Mutations of an antibody Fv against a cupin type-2 domain-containing protein

Target, a cupin type-2 domain-containing protein: MQASIKKLNLEDEFYTPEQCFIIEQSNSGDDPDVSIARARVEPGVTTRWHRLVGTVERYVIIQGLGRVEVGSLLPQEVAPGDIVLIPPECRQRIANIGSEDLIFLAICTPRFSDAVYFDIEDHSKGLA

Starting Fv, with heavy (H:) and light (L:) chains each numbered sequentially: VH: EVTLKESGPALVKPTQTLTLTCTFSGFSLTETFRVAGWIRQPPGKALEWLANINRNDEKFYNPSLKNRLTISKDTSKNQVVLTMTNMDPVDTATYYCARGLYGDRDVWGQGTMVTVSS VL: DIQMTQSPSSLSASVGDRVTITCLASEDVRNVLAWYQQKPGKAPKLLIKAADDLQSGVPSRFSGSGSGTDYTLTISSLQPEDFATYYCQQLFSFTDTFGGGTKVEIK

A model of the two together, with the target as the first chain:
């Protein structure tokens, strides 16, 4: 890995099946141990239940008000500066309960691969 | 319904370049696409992965073949394209395209048989 | 590059038998492993993803297990339509790899 600066470009944003907008701010073979994505959830939206196989994910809340559900923890509100730690295989979703966009960084170790992402919404309905 | 269809020549001469196209129906490469790739299978033999292309245009190749392979996508045509140079009779195989969304390859094309002979 | 060693390469079994197929990775693949069924002249069909997650529409007699480098596909009671070739695939590395396949034949 060589030293570099990666500038945020809002035009790189794309919509995902889990119902959020993503910018992959850093995710390449030059940095295999970590990826960083910016996630944006519109007011009133809850992301679909999902899990990452073999991958730890961390949310760092930078804007808005959310309600996060992780594993067996009770739902909890999160605000800017809060951090959510999500072990591998652990089910997760987050809802925007505020009136502005909910924006957080999603930090994965090792770097995020589409191969590790599993939508489990139908399985989570059975768990409720 | 999501479907994939491979197209390209059924017969290729040794040393020629093979170009295969995978056309996606029932979804857009810009909306629900995460990974697409190519896999081949020589008659009576095992599956061999060739190449992948991710939504962010990151490309990955089988290391034993990487100098011969190029993968690309054309979102306006809803297509993924594989090019393989310097074809040889040992490259005779059924070529499949497949896509994945969730750490898998959940949708496969029917495959196209490519024979390499003079 | 992660090597996948699948065993056995073939087996003969009767309807109703319990069948076990193993896949050994050269490195930890962190459960990012899929199982496929392939019948002659057909494309592979996804059975299991994430080592143990049964794909929708796949019969419950199919199950996956394992972790790290050792993974297993089990068919609890073999049916006539299950005679096929089975493949594992690791998708953890960005250079995917398939196992060599296991042909399940009628005894």
């Amino acid at each position: 890995m060589q030293a570099s600066i990666k500038k945020l470009n809002l035009e790189d944003e794309f919509y995902t099946p889990e119902q959020c907008f993503i910018i992959e701010q850093s995710n390449s073979g030059d940095d295999p141990d970590v990826s960083i994505a910016r996630a944006r959830v519109e007011p009133g939206v809850t992301t679909r239940w999902h899990r990452l196989v073999g991958t730890v994910e961390r949310y760092v809340i930078i804007q808005g008000l959310g309600r996060v559900e992780v594993g067996s923890l009770l739902p909890q509100e999160v605000a800017p500066g809060d951090i959510v730690l999500i072990p591998p295989e652990c089910r997760q979703r987050i809802a925007n309960i505020g009136s502005e966009d909910l924006i957080f960084l999603a930090i994965c170790t090792p770097r995020f691969s589409d191969a590790v992402y599993f939508d489990i919404e139908d399985h989570s309905k059975g768990l409720a | 319904e999501v479907t994939l269809k491979e197209s390209g020549p059924a017969l290729v001469k040794p040393t020629q370049t093979l170009t295969l196209t995978c056309t996606f129906s029932g979804f857009s490469l810009t909306e629900t696409f995460r990974v697409a790739g190519w896999i081949r299978q020589p008659p009576g033999k095992a599956l061999e992965w060739l190449a992948n292309i991710n939504r962010n245009d990151e490309k990955f190749y089988n290391p034993s073949l990487k100098n011969r392979l190029t993968i690309s996508k054309d979102t306006s045509k809803n297509q993924v394209v594989l090019t393989m140079t310097n074809m040889d009779p040992v490259d005779t195989a059924t070529y499949y395209c497949a896509r994945g969304l969730y750490g898998d390859r959940d949708v496969w094309g029917q495959g196209t048989m490519v024979t390499v002979s003079s | 590059d992660i090597q996948m060693t699948q065993s056995p390469s073939s087996l003969s079994a009767s309807v109703g038998d319990r069948v076990t197929i193993t896949c050994l990775a050269s490195e930890d693949v962190r459960n990012v492993l899929a199982w496929y069924q392939q019948k002659p002249g057909k494309a592979p069909k996804l059975l299991i993803k994430a080592a143990d997650d049964l794909q929708s529409g796949v019969p419950s007699r199919f199950s996956g297990s394992g972790s790290g480098t050792d993974y297993t596909l089990t068919i609890s009671s073999l049916q006539p339509e299950d005679f096929a070739t089975y493949y594992c695939q690791q998708l953890f590395s960005f250079t995917d790899t398939f196992g060599g396949g296991t042909k399940v034949e009628i005894k």

All structures and binding outcomes here are computed predictions, with no experiment behind them.

Step 1. The variant H: asparagine 56 to aspartate is examined for binding, and the predicted result is a loss relative to the starting design, which is the reference until a variant improves on it. H:Asn56, in CDR-H2, only grazes target Glu24 and Asn27. With aspartate, the Fv cannot be placed reliably. Repulsion from Glu24 is a plausible cause.

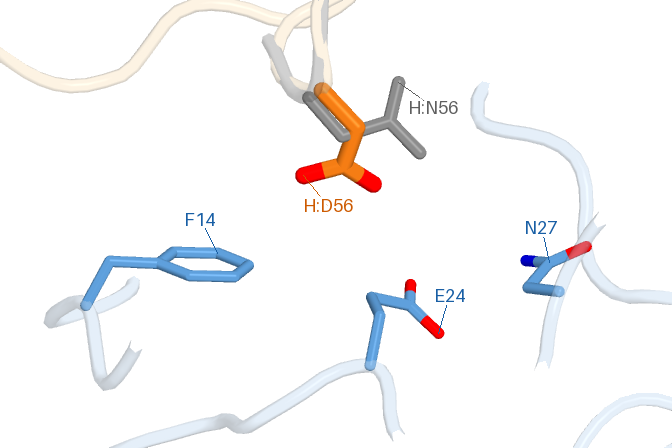
H: asparagine 56 to aspartate with target Phe14, Glu24 and Asn27, showing the old side chain in gray, the new one in orange and target residues in blue. Only one of the repeated predictions is pictured each time, with dashes for its possible hydrogen bonds; the text goes by what most predictions agree on, which may be fewer bonds.

Step 2. The mutation L: phenylalanine 94 to aspartate is classed as reducing predicted affinity. In the reference, L:Phe94 of CDR-L3 lies against target Arg111 and Ser113, whereas the variant has no dependable binding geometry. A short carboxylate probably cannot replace the ring's broad packing surface, even beside an arginine.

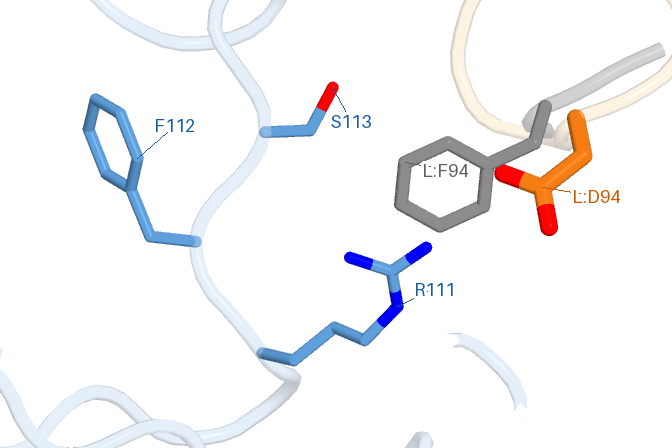
L: phenylalanine 94 to aspartate, with target Arg111, Phe112 and Ser113.

Step 3. Here the Fv carries L: aspartate 52 to glutamate, and it roughly matches the reference in modelled binding. Neither side chain at this CDR-L2 position keeps a contact with the target, so lengthening it at the same charge appears to matter little. L:Asp52 stays.

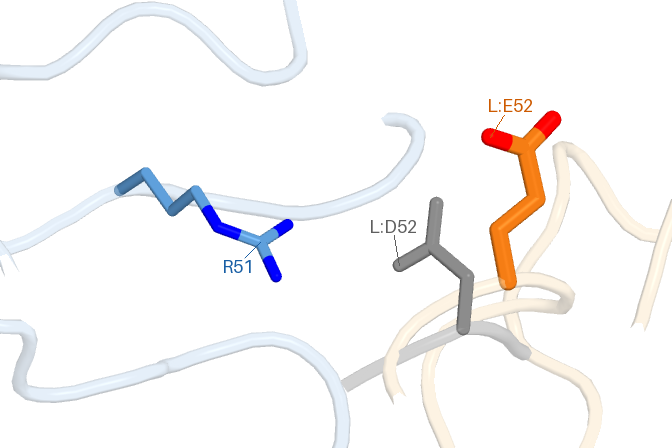
L: aspartate 52 to glutamate, with target Arg51.

Step 4. With H: phenylalanine 33 to glycine, the Fv is predicted to bind more tightly. H:Phe33, in CDR-H1, has no consistent partner on the target, and the glycine only brushes target Asp114. Elsewhere, H:Gly103 in CDR-H3 gains a backbone-to-backbone hydrogen bond with target Tyr117. Removing the ring may let the heavy-chain loops settle closer to the target. This variant becomes the reference.

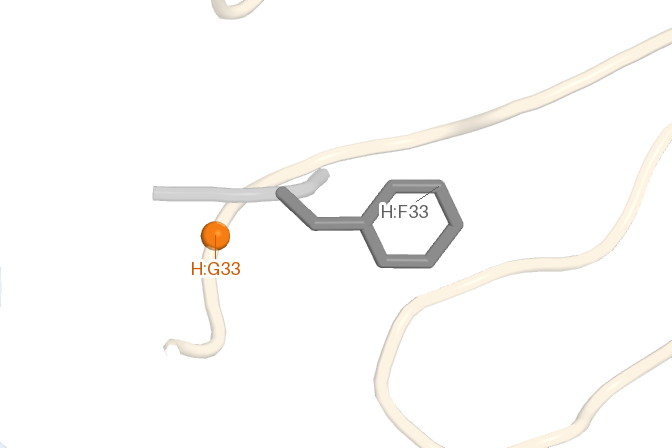
H: phenylalanine 33 to glycine, with the old binder laid onto the new pose.

Step 5. By the model's reckoning, H: glycine 103 to leucine gives a far weaker binder than the reference. The backbone of H:Gly103 hydrogen-bonds to those of target Asp114 and Tyr117, while the leucine variant yields no trustworthy complex. Leucine may disturb this close main-chain pairing, though there are no contacts to confirm it. The reference holds.

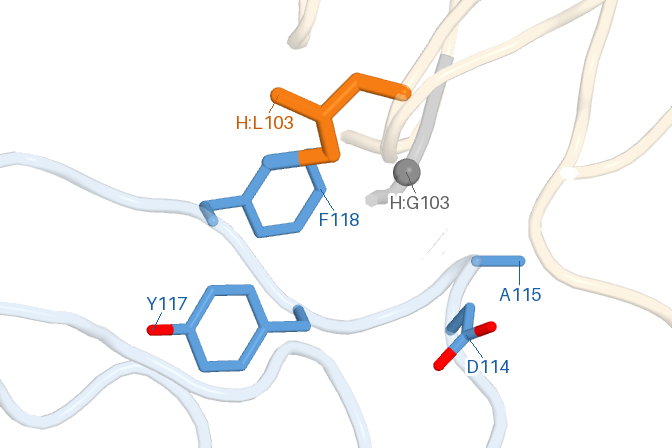
H: glycine 103 to leucine, with target Asp114, Ala115, Tyr117 and Phe118.

Step 6. For L: aspartate 96 to arginine, predicted binding is higher. L:Asp96, in CDR-L3, makes no lasting target contact, but the longer arginine just reaches target Ser113 and Ala115. H:Thr32 gains a hydrogen bond to the backbone of target Tyr15, and target Glu24 trades a salt bridge with H:Arg55 for a hydrogen bond with H:Asn56. The benefit may come from the added reach, these indirect shifts or both. L:Arg96 joins H:Gly33 in the reference.

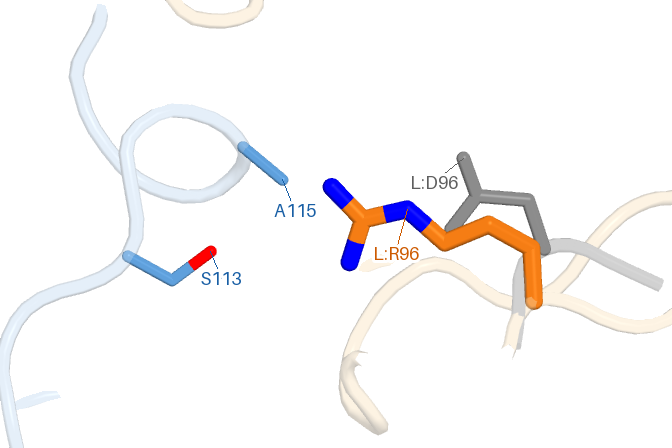
L: aspartate 96 to arginine, with target Ser113 and Ala115.

Step 7. Binding is examined for L: arginine 96 to serine, and the computed result is a loss against the reference. Serine gives up the light touch on target Ser113 and Ala115, and L:Leu91 no longer rests on Ala115. Since aspartate and serine both fare worse than arginine, length or positive charge seems useful here. Arginine is kept.

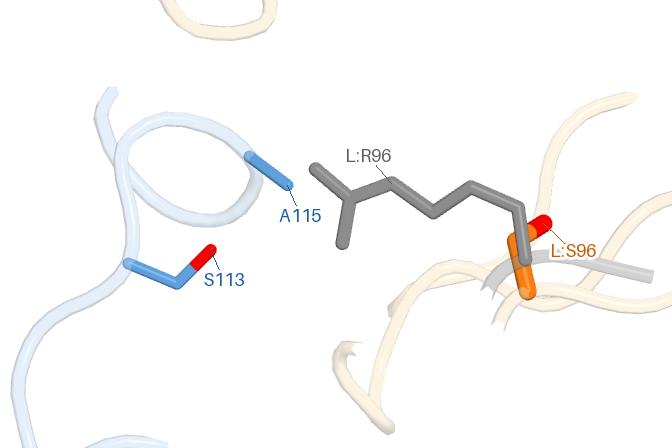
L: arginine 96 to serine, with target Ser113 and Ala115.

Step 8. The mutation L: aspartate 53 to tyrosine is predicted to be affinity-reducing. L:Asp53, in CDR-L2, forms a salt bridge with target Arg51. Tyrosine leans on target Phe118 instead, and H:Gly103 loses its backbone hydrogen bond with target Asp114. The new aromatic contact apparently does not repay these polar losses, and the mutation is dropped.

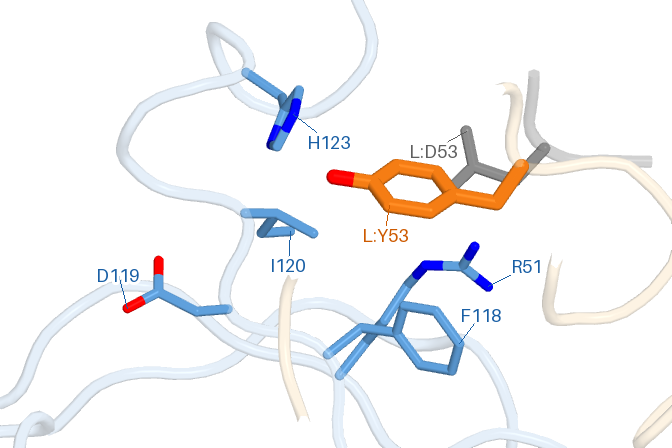
L: aspartate 53 to tyrosine, with target Arg51, Phe118, Asp119, Ile120 and His123.

Step 9. Here the Fv carries H: glycine 103 to phenylalanine, and it about equals the reference in predicted binding. Phenylalanine keeps no regular target contact, so the backbone bonds to target Asp114 and Tyr117 disappear. H:Asn56 also loses its bond to target Glu24, and H:Tyr102 its packing against target Pro17. The contacts do not explain the parity, which also means size alone cannot account for the leucine result. Glycine stays.

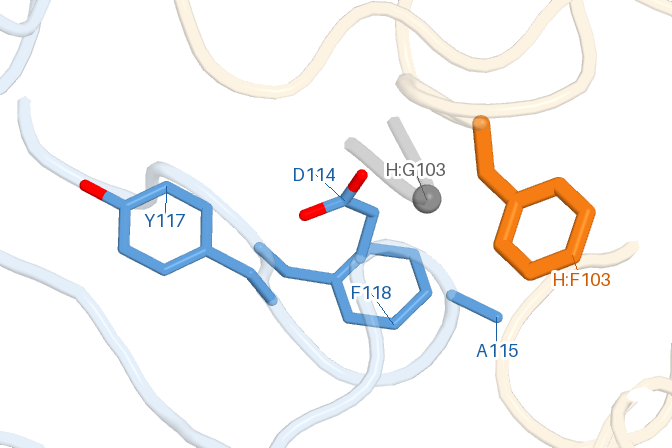
H: glycine 103 to phenylalanine, with target Asp114, Ala115, Tyr117 and Phe118.

Step 10. With H: leucine 101 to glycine, the Fv is expected to bind more loosely. H:Leu101, in CDR-H3, has no persistent target contact, and glycine only skims target Asp114. However, H:Tyr102 loses its packing against target Pro17 and Asp114, and H:Thr32 also leaves Pro17. The leucine, which is retained, may support the loop shape that positions these residues.

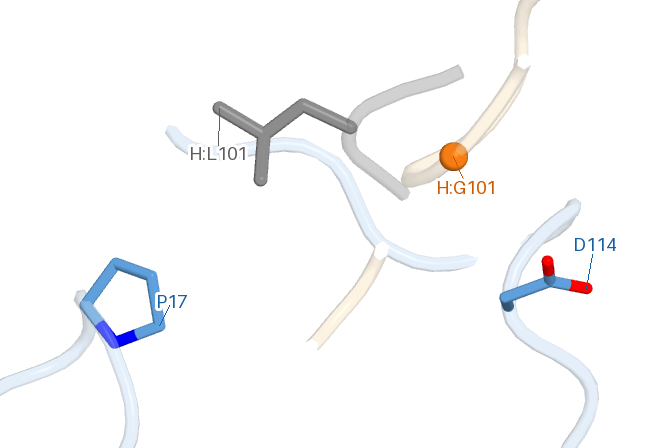
H: leucine 101 to glycine, with target Pro17 and Asp114.

Step 11. By the model's reckoning, L: phenylalanine 94 to glutamate gives a much weaker binder than the reference. A salt bridge to target Arg111 replaces the ring's packing against Arg111 and Ser113. The hydrogen bonds from H:Thr32 to target Tyr15 and from H:Asn56 to target Glu24 are lost too. Taken with aspartate, this suggests the site values packing over charge pairing. Phenylalanine remains.

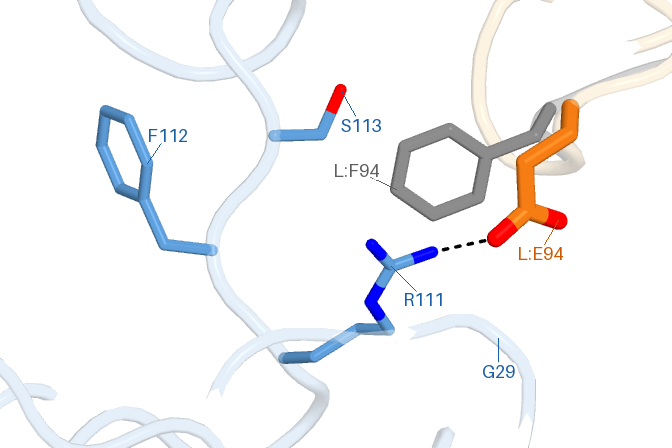
L: phenylalanine 94 to glutamate, with target Gly29, Arg111, Phe112 and Ser113.

Step 12. For L: aspartate 53 to asparagine, computed binding is lower. Like tyrosine, asparagine exchanges the salt bridge to target Arg51 for contact with target Phe118. H:Thr32 also loses its hold on target Phe14 and Tyr15, and H:Asn56 its bond to target Glu24. Asparagine is nearly the size of aspartate, so the missing charge is the likely cause. The reference is unchanged.

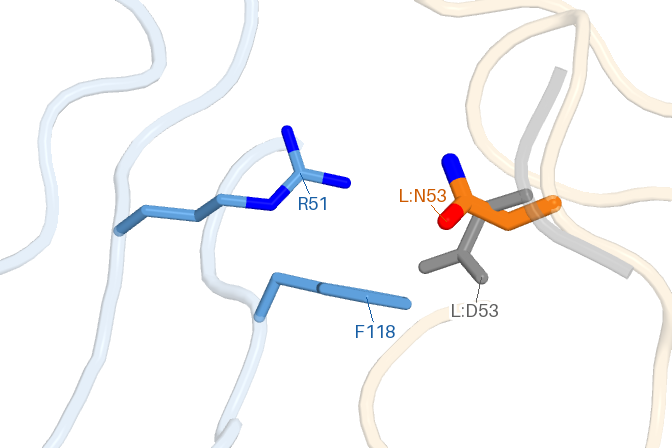
L: aspartate 53 to asparagine, with target Arg51 and Phe118.

Step 13. The variant L: alanine 50 to isoleucine is examined for binding, and the predicted result is a large loss relative to the reference. L:Ala50, in CDR-L2, nestles against target Val53 and Phe118. With isoleucine, the model finds no convincing arrangement, probably because this hydrophobic spot has room for a methyl group but not a branched side chain. Alanine is kept.

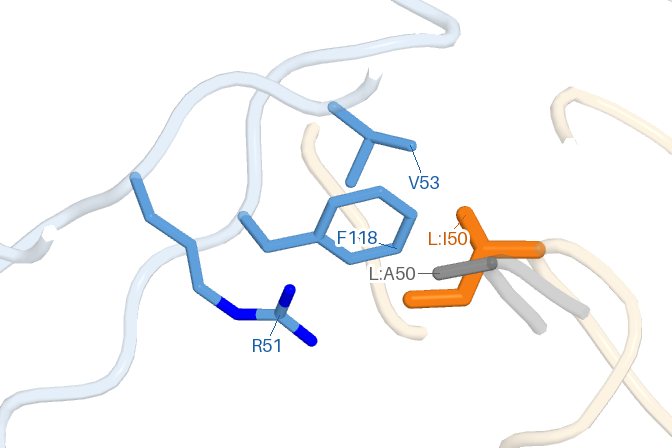
L: alanine 50 to isoleucine, with target Arg51, Val53 and Phe118.

Step 14. The mutation H: arginine 34 to methionine is classed as enhancing predicted affinity. In the starting design, H:Arg34 of CDR-H1 forms a salt bridge with target Glu18 and lies against target Asp114, but in the current reference it has no stable target contact. Methionine makes only glancing contact with Asp114, which hardly explains the gain, although shedding an unpaired charge may help. This variant becomes the reference.

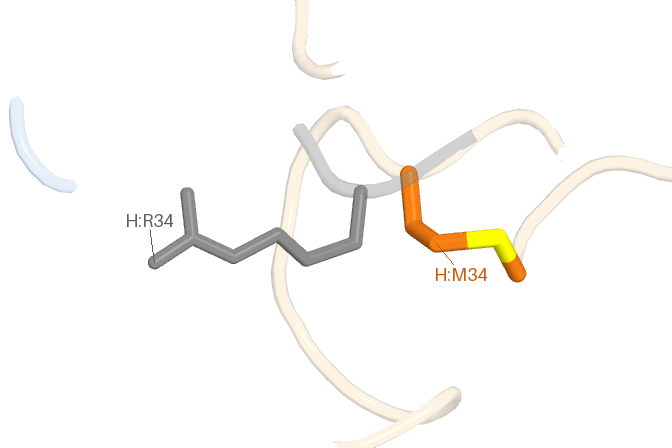
Close-up of H: arginine 34 to methionine.

The best design overall carries H:Gly33, H:Met34 and L:Arg96. Its interface is modelled with confidence, and it is predicted to bind far better than the starting design.

Final Fv: VH: EVTLKESGPALVKPTQTLTLTCTFSGFSLTETGMVAGWIRQPPGKALEWLANINRNDEKFYNPSLKNRLTISKDTSKNQVVLTMTNMDPVDTATYYCARGLYGDRDVWGQGTMVTVSS VL: DIQMTQSPSSLSASVGDRVTITCLASEDVRNVLAWYQQKPGKAPKLLIKAADDLQSGVPSRFSGSGSGTDYTLTISSLQPEDFATYYCQQLFSFTRTFGGGTKVEIK

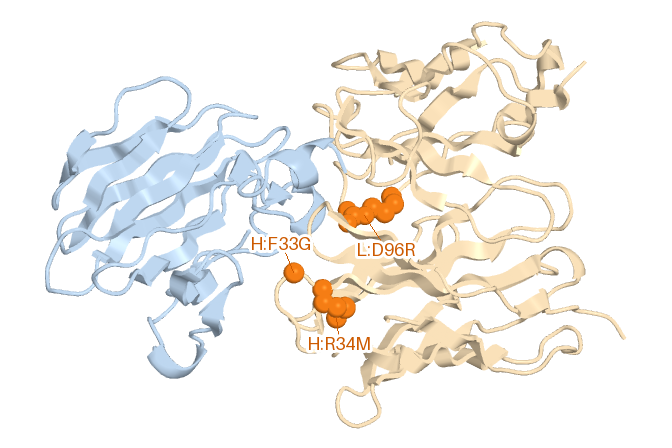
The whole final complex, with the target in pale blue, the binder in pale orange and side chains that differ from the start as orange spheres.

Against this target, the predictions favor a binder that covers the stretch from Pro110 to Phe118 with both chains. H:Gly103 pairs with the backbone of target Asp114 and Tyr117, while the H:Tyr102 ring packs against both and against Pro17. The light chain supplies nonpolar surfaces: L:Phe94 on target Arg111 and Ser113, L:Phe92 on Pro110, L:Leu91 on Ala115, L:Val32 on Val53 and Val116, and the small L:Ala50 on Val53 and Phe118. The acidic L:Asp53 and H:Glu58 meet target Arg51 and Arg111, respectively, and H:Thr32 holds the target segment from Phe14 to Pro17. Of these binder positions, only H:103, L:50, L:53 and L:94 are probed by mutation.

Around this core, the predictions prefer glycine at H:33, methionine at H:34, leucine at H:101 and arginine at L:96, although these touch the target little or not at all. They disfavor acids at H:56 and L:94, loss of the charge at L:53, isoleucine at L:50 and leucine at H:103, where phenylalanine is tolerated without benefit.